Mutating a nanobody against spermidine N1-acetyltransferase

The target is spermidine N1-acetyltransferase from Helicobacter pullorum.

Target sequence: MPNYCGKGYAYESAKAYLDYLFNHMNARRIYAYVEDYNISSQRLCKKLGMRQEGLFKEFISFINNPDGTPLYENTMQFAILKKEWNKQSQI

Starting nanobody, numbered sequentially along the chain: QLQLVESGGGLVQAGGSMRLSCAASGTSDVGIFGWHRQAPGKQRELVARIIGEYTFYDDSVKGRFTISRDNTKNTVYLQMNSLKVEDTAVYYCAANAETDEYSLSGGYSYWGQGTQVTVSS

In silico complex, binder last:
């Protein structure tokens, strides 16, 4: 089950985490799922230099409608490659 | 493929300490370990996560709990100090295999069966 990106005020923490993954864990690619209504998380992903790679319509349900049926939500996928991180950071 | 087995849970008085262990076995090295907990009637929540030397803690446990790993034993630990009644829950070990692709937001493919921690007043 995918987890979703946090709030924008966590930028410095997220930047440090991406740097650790790319530079110490030798990550090739980092991705994030973000609800299409979660503007602050989308902004965080963009501020980190991540690109939107997809929009998956009615991808997942976290809650039900009042009648008990699942309420399906759209999901955006953002990603960034090590080569893009290195070019952005010039390291 | 990974299998996770938790141990170390039990009954402890408030203010006390307890250490949970989770041994991973299988054909893959572990890239990420996490501890989650679920109290009766509540949703499962992330408690702590470790990848390499990078750690994350939920605010409710920050300063009281410490996650660590021993790569030679492929084992993760959760040292729990200053325990409160609110910490009572089933604690689950979770993990992902080592990979060159990571999720910024997390997510785990493998889960243990859980170990009960009960904190009495």
């Amino acid at each position: 089950m995918p987890n979703y990106c946090g709030k924008g005020y966590a930028y410095e923490s997220a930047k440090a985490y991406l740097d650790y993954l790319f530079n110490h864990m030798n990550a090739r690619r980092i991705y994030a799922y973000v609800e299409d209504y979660n503007i602050s998380s989308q902004r965080l992903c963009k501020k980190l230099g991540m690109r939107q790679e997809g929009l998956f319509k009615e991808f997942i349900s976290f809650i039900n409608n009042p009648d008990g049926t699942p309420l399906y939500e759209n999901t955006m996928q953002f990603a960034i490659l090590k080569k893009e991180w290195n070019k952005q950071s010039q390291i | 493929q990974l299998q996770l087995v938790e141990s170390g849970g039990g009954l402890v008085q408030a203010g006390g300490s307890m250490r949970l262990s989770c041994a991973a076995s299988g054909t893959s090295d572990v890239g990420i370990f996490g501890w989650h907990r679920q109290a009766p009637g509540k949703q499962r929540e992330l408690v702590a996560r470790i990848i390499g030397e990078y750690t994350f803690y939920d605010d409710s446990v920050k300063g009281r709990f410490t996650i660590s790993r021993d790569n030679t034993k492929n084992t993760v630990y959760l040292q729990m100090n200053s325990l409160k009644v609110e910490d009572t829950a089933v604690y689950y070990c979770a993990a992902n295999a080592e990979t060159d692709e990571y999720s910024l937001s997390g997510g785990y493919s493998y889960w243990g069966q859980g170990t009960q921690v009960t904190v009495s007043s």

All structures and binding effects described here are predicted by computer, and none has been measured in a lab.

The first mutant is D100Y/Y102K, in the nanobody's CDR3 loop, and its predicted effect is strongly negative. In the starting design, Asp100 forms a salt bridge with the target's Arg28, Tyr102 rests against its Leu21 and Ala27, and both hydrogen bond to the target backbone. The mutant has no reliable bound structure, plausibly because it removes a charge pair while putting a lysine beside a hydrophobic patch. The starting design remains the incumbent, the best so far and the base for further mutations.

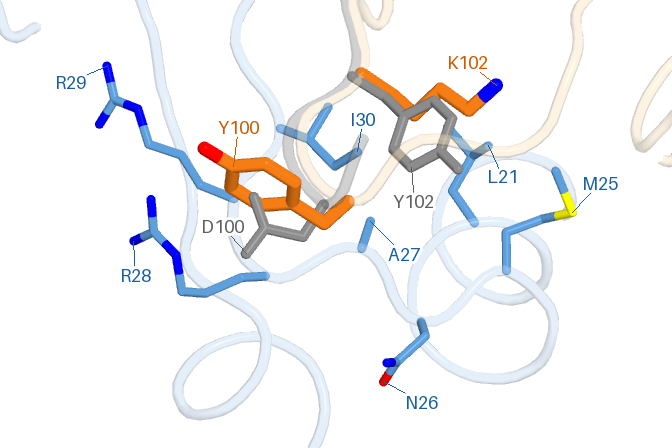
D100Y/Y102K near the target's Leu21, Ala27 and Arg28, with old side chains in gray, new ones in orange and target residues in blue. Dashes in these pictures mark polar contacts in a single prediction; the discussion ignores those that don't recur across predictions.

G107Q, farther along CDR3, leaves predicted binding essentially unchanged. Gly107 has no consistent partner, and glutamine only grazes the target's Asn3 and Tyr31. Hydrogen bonds appear from binder Arg49 to target Tyr9 and from the backbone of binder Gly106 to target Asn3, but they bring no clear benefit, and the mutation is dropped.

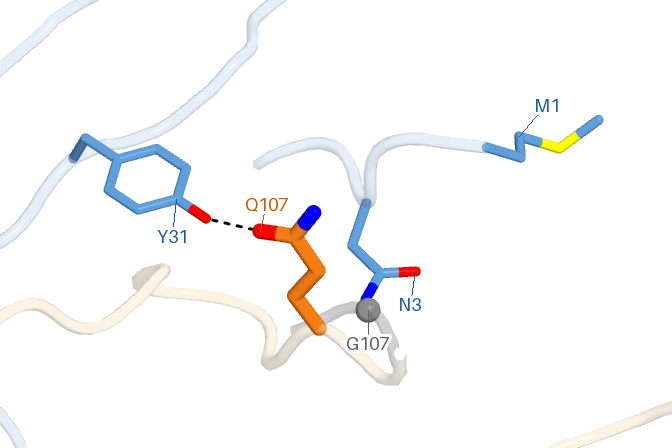
G107Q with the target's Met1, Asn3 and Tyr31.

E101P/S105P puts two prolines in CDR3 and is predicted to weaken binding severely. In the incumbent, Glu101 lies against the target's Arg29 and Tyr31 and forms a salt bridge with the arginine, while Ser105 just brushes target Tyr4 and Tyr33. The mutant cannot be placed with confidence. Besides losing the charge pair, the loop may be too constrained to follow the target's strand.

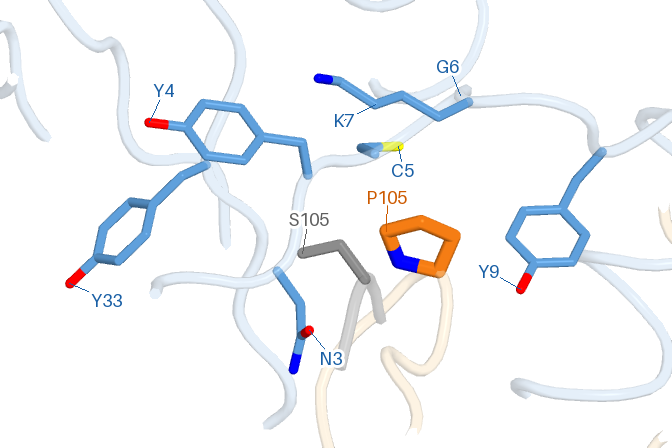
S105P among the target's Tyr4, Cys5, Tyr9 and Tyr33.

With Y102F/S103W, predicted binding is greatly reduced. The binder's Tyr102 loses only its hydroxyl, whereas Ser103, which sits against target Tyr31, becomes a bulky tryptophan. Crowding is a reasonable guess, but no dependable complex emerges, and the two effects cannot be separated.

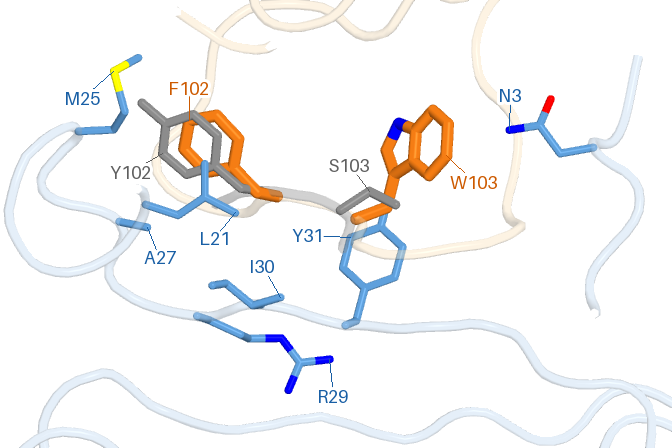
Y102F/S103W beside the target's Leu21, Ala27 and Tyr31.

E101R/S105D is expected to reduce affinity. It replaces the binder's salt-bridging Glu101 with a positive residue that could repel target Arg29, and it adds a negative charge at the lightly engaged Ser105. Either could hurt, and the mutant's position on the target is uncertain.

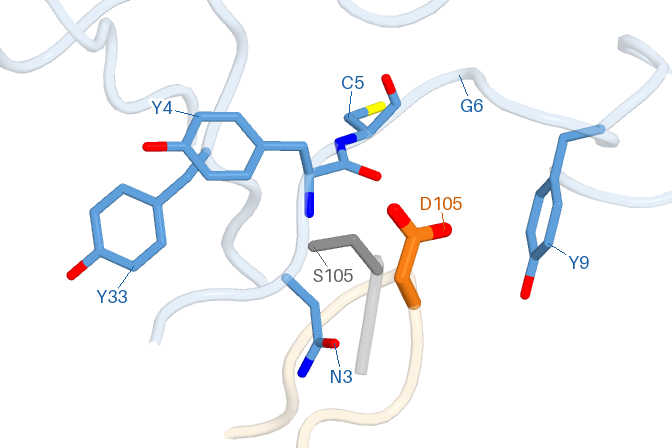
S105D near the target's Tyr4, Cys5, Tyr9 and Tyr33.

In CDR2, I51L has a roughly neutral predicted effect. Leucine meets the same helical target residues as isoleucine: Tyr17, Leu21 and Met25. This hydrophobic surface seems to accept either isomer, and the incumbent keeps Ile51.

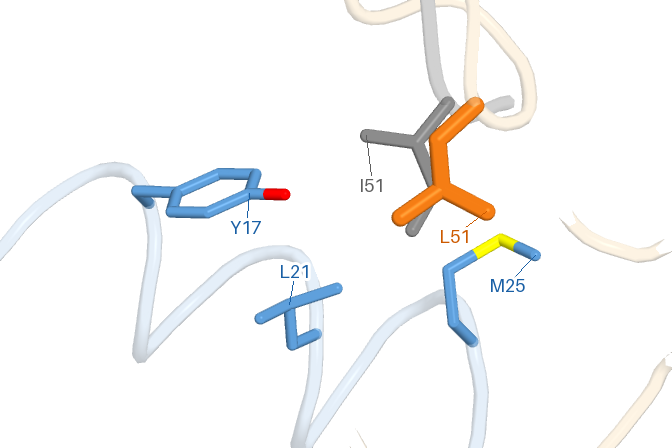
I51L against the target's Tyr17, Leu21 and Met25.

I51V/Y102L is predicted to weaken binding sharply. Both original side chains lean on the target's Leu21, and both replacements are smaller. That might leave the patch poorly covered, though there is no trustworthy bound structure to check, and this mutant alone cannot assign blame.

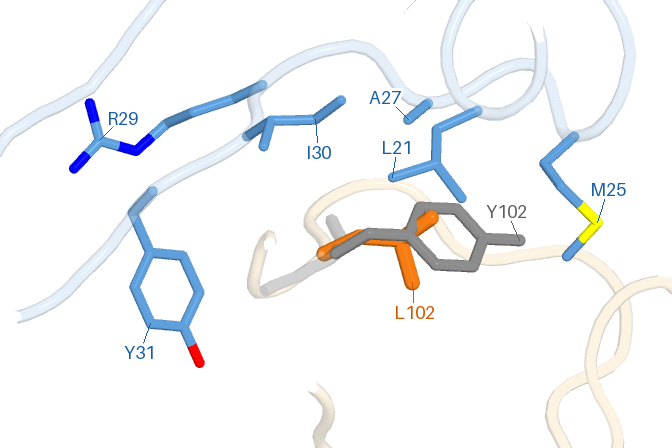
Y102L with the target's Leu21, Met25 and Ala27.

For Y102L/S105R, the predicted effect is strongly negative as well. The binder gives up the ring that meets target Leu21 and Ala27, and gains a long, charged side chain where Ser105 skimmed the surface. Again no clear binding mode appears. Suspicion falls on Y102L, which this mutant shares with the previous one.

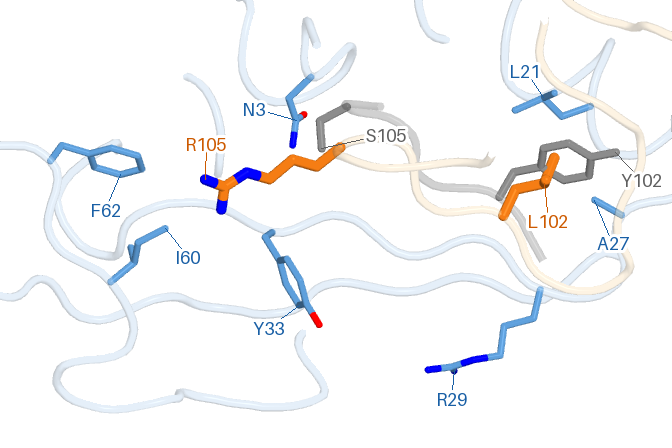
Y102L/S105R with the target's Asn3, Leu21, Ala27 and Tyr33.

F56D/S105F changes both CDR2 and CDR3, and predicted binding is improved. Where serine hardly reached the target, Phe105 nestles among its loop residues Tyr4, Cys5 and Tyr9, strand residue Ala32, and helix residues Leu44 and Cys45, with a backbone hydrogen bond to Asn3. Binder Phe56 had no steady contact, and Asp56 only grazes target Tyr9. Meanwhile, target Tyr17 trades its contacts with the binder's Ile51 and Leu104 for Arg49. Filling a largely hydrophobic pocket with a ring is the likeliest source of the gain, although neither mutation is tested alone. The double mutant becomes the incumbent.

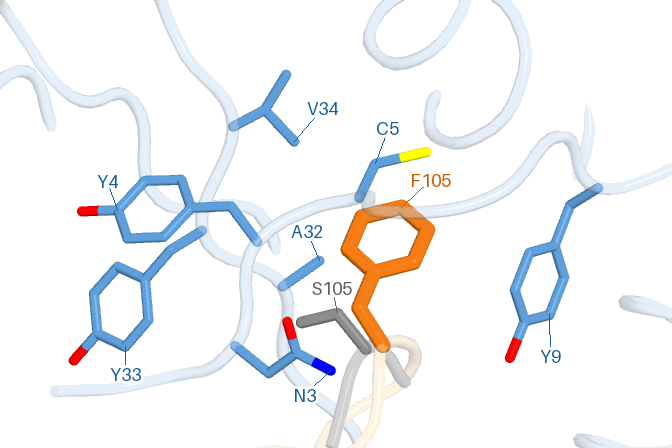
S105F among the target's Tyr4, Cys5, Tyr9 and Ala32.

On this background, I51V alone is expected to enhance affinity. Ile51 was touching the target's Leu21 and Met25, and valine keeps those while adding Tyr17 and Tyr20. The binder's Tyr102 also reaches target Met25. Being a little smaller than isoleucine or leucine, valine may let the nanobody settle closer to the helix. I51V is carried forward.

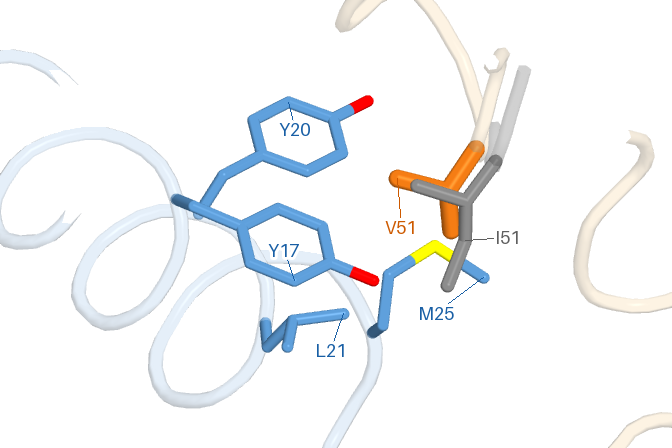
I51V against the target's Tyr17, Tyr20, Leu21 and Met25.

Y102L, now by itself, greatly reduces predicted binding. Leucine preserves the backbone hydrogen bonds to target Arg29 and Tyr31 but loses the tyrosine's packing against Leu21, Met25 and Ala27. The binder's Phe105 also parts from target Leu44. Backbone pairing appears insufficient without a side chain that spans the neighboring hydrophobic patch, which fits the earlier mutants carrying Y102L. Tyr102 stays.

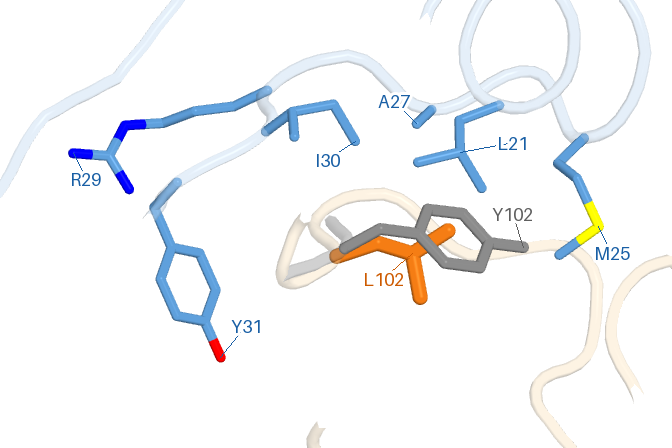
Y102L beside the target's Leu21, Met25, Ala27, Arg29 and Tyr31.

Y54R, in CDR2, is predicted to strengthen binding. Arginine lies along the target's Ala16, Tyr17 and Tyr20 just as tyrosine did, a job that suits its long side chain and flat, charged tip. However, a hydrogen bond to the backbone of target Ser13 disappears, as does the contact between binder Leu104 and target Leu18, so the contacts do not explain the gain. Attraction between the positive charge and the aromatic rings is one possibility. This mutant becomes the incumbent.

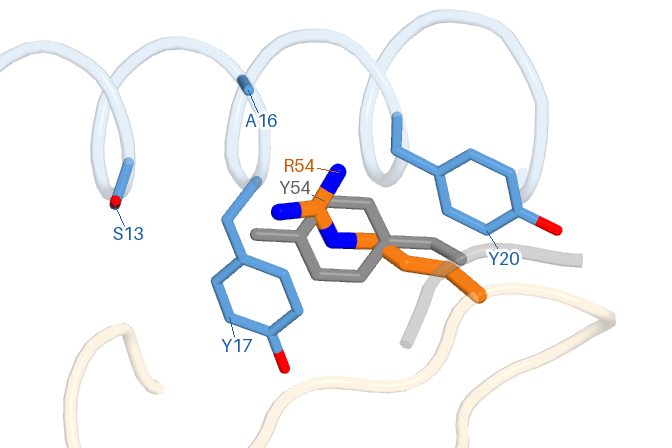
Y54R alongside the target's Ser13, Ala16, Tyr17 and Tyr20.

The predicted effect of D100S/F105L is negative. Ser100 keeps the backbone pairing and hydrogen bonds to target Arg28, but the salt bridge is gone. Leu105 still meets target Cys5 and Ala32 and gains a backbone hydrogen bond with Tyr33, yet it misses Tyr4, Tyr9 and Leu44. Nearby, binder Leu104 exchanges target Ala32 for Tyr17 and Leu18, and binder Gly107 adds a backbone hydrogen bond to target Tyr31. These additions apparently cannot offset losing the charge, the ring or both, and the incumbent stands.

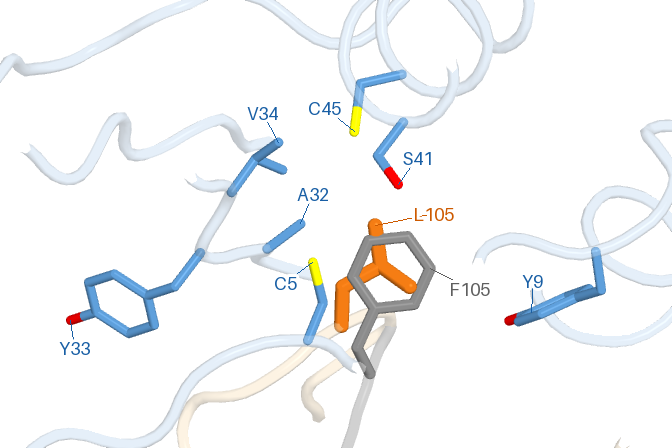
F105L among the target's Cys5, Tyr9, Ala32 and Tyr33.

With E101T, predicted binding is about the same. Threonine gives up the salt bridge to target Arg29 but still lies against Arg29 and Tyr31, and it hydrogen bonds to Arg28. Binder Leu104 also regains target Leu18. This salt bridge therefore looks replaceable when the packing survives and another polar contact forms. The incumbent retains Glu101.

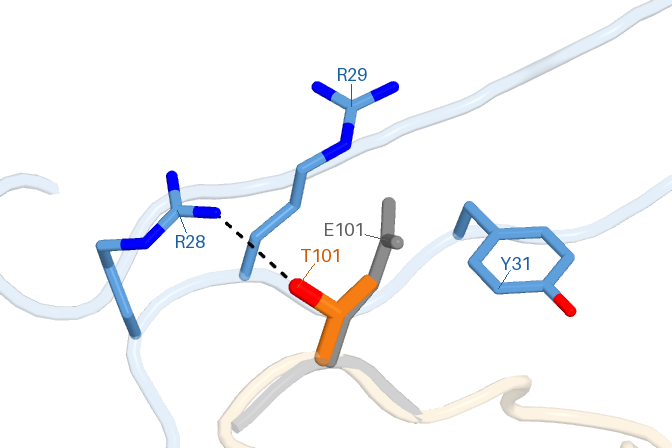
E101T with the target's Arg28, Arg29 and Tyr31.

R49G/D56Y, both in CDR2, is expected to reduce affinity substantially. Arg49 rests on target Tyr17, and glycine has no side chain to take its place. Binder position 56 stays peripheral, trading a glancing contact with target Tyr17 for another with Met1. Binder Leu104 picks up target Leu18 here too. Uncovering Tyr17 or loosening CDR2 could explain the loss, though the new tyrosine may contribute. Neither mutation is kept.

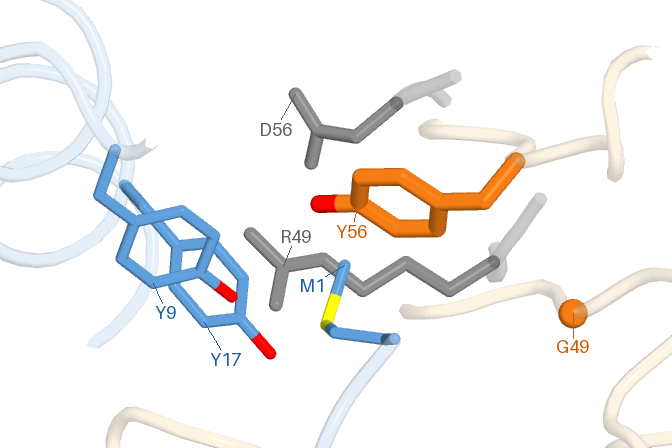
R49G/D56Y near the target's Met1, Tyr9 and Tyr17.

R49I/F105I has a strongly negative predicted effect. It replaces both the arginine on target Tyr17 and the ring that reaches target Tyr4, Tyr9 and Leu44. Isoleucine is hydrophobic but may be too short and branched for these sites, a tentative reading because the mutant finds no reliable placement. The incumbent is unchanged.

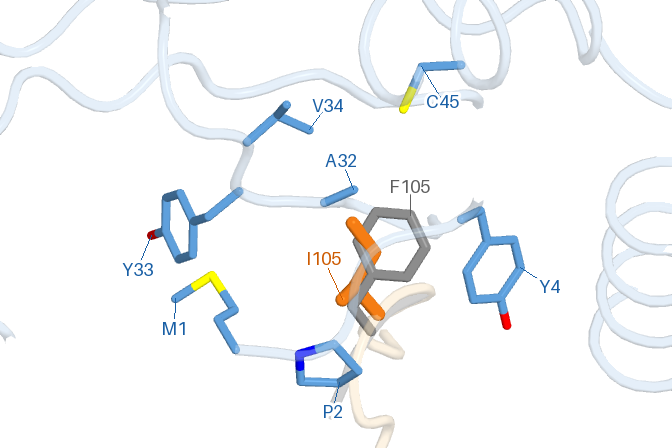
F105I among the target's Tyr4, Ala32, Tyr33 and Cys45.

The best design overall is I51V/Y54R/F56D/S105F. Its predicted binding is greatly improved over the start, and its interface is modelled with confidence.

Final sequence: QLQLVESGGGLVQAGGSMRLSCAASGTSDVGIFGWHRQAPGKQRELVARIVGERTDYDDSVKGRFTISRDNTKNTVYLQMNSLKVEDTAVYYCAANAETDEYSLFGGYSYWGQGTQVTVSS

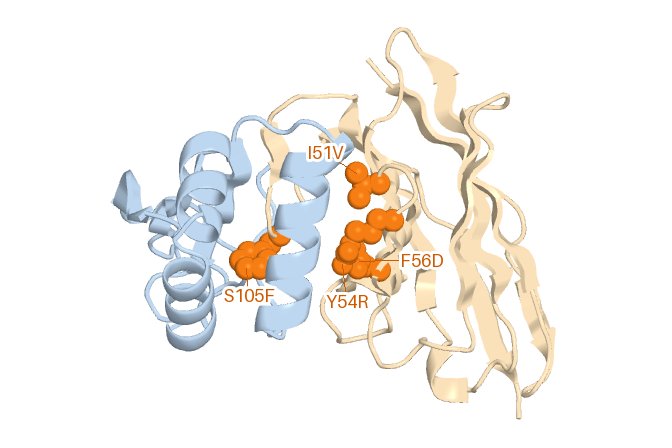
The whole final complex, with the target in pale blue, the binder in pale orange and side chains that differ from the start as orange spheres.

Against this target, the predictions favor a CDR3 that pairs its backbone with the target's Arg28, Arg29 and Tyr31 through binder positions 100, 102 and 104, and anchors itself with aromatic side chains. Tyr102 covers the target's Leu21, Met25 and Ala27, while Phe105 fills the pocket lined by its Tyr4, Cys5, Tyr9, Ala32 and Leu44. Binder position 101 accepts glutamate or threonine. An acidic residue at 100, facing target Arg28, and a small one at 103 look worth keeping, though that evidence comes only from double mutants.

In CDR2, the predictions favor covering the target helix from Ala16 to Met25 with a compact valine at 51 and an arginine at 54, while retaining Arg49. The clearest thing to avoid is shrinking Tyr102 to leucine. The double mutants also argue, less directly, against prolines at 101 and 105, a positive charge at 101 or 102, charged or aliphatic residues at 105, and shorter side chains at 49.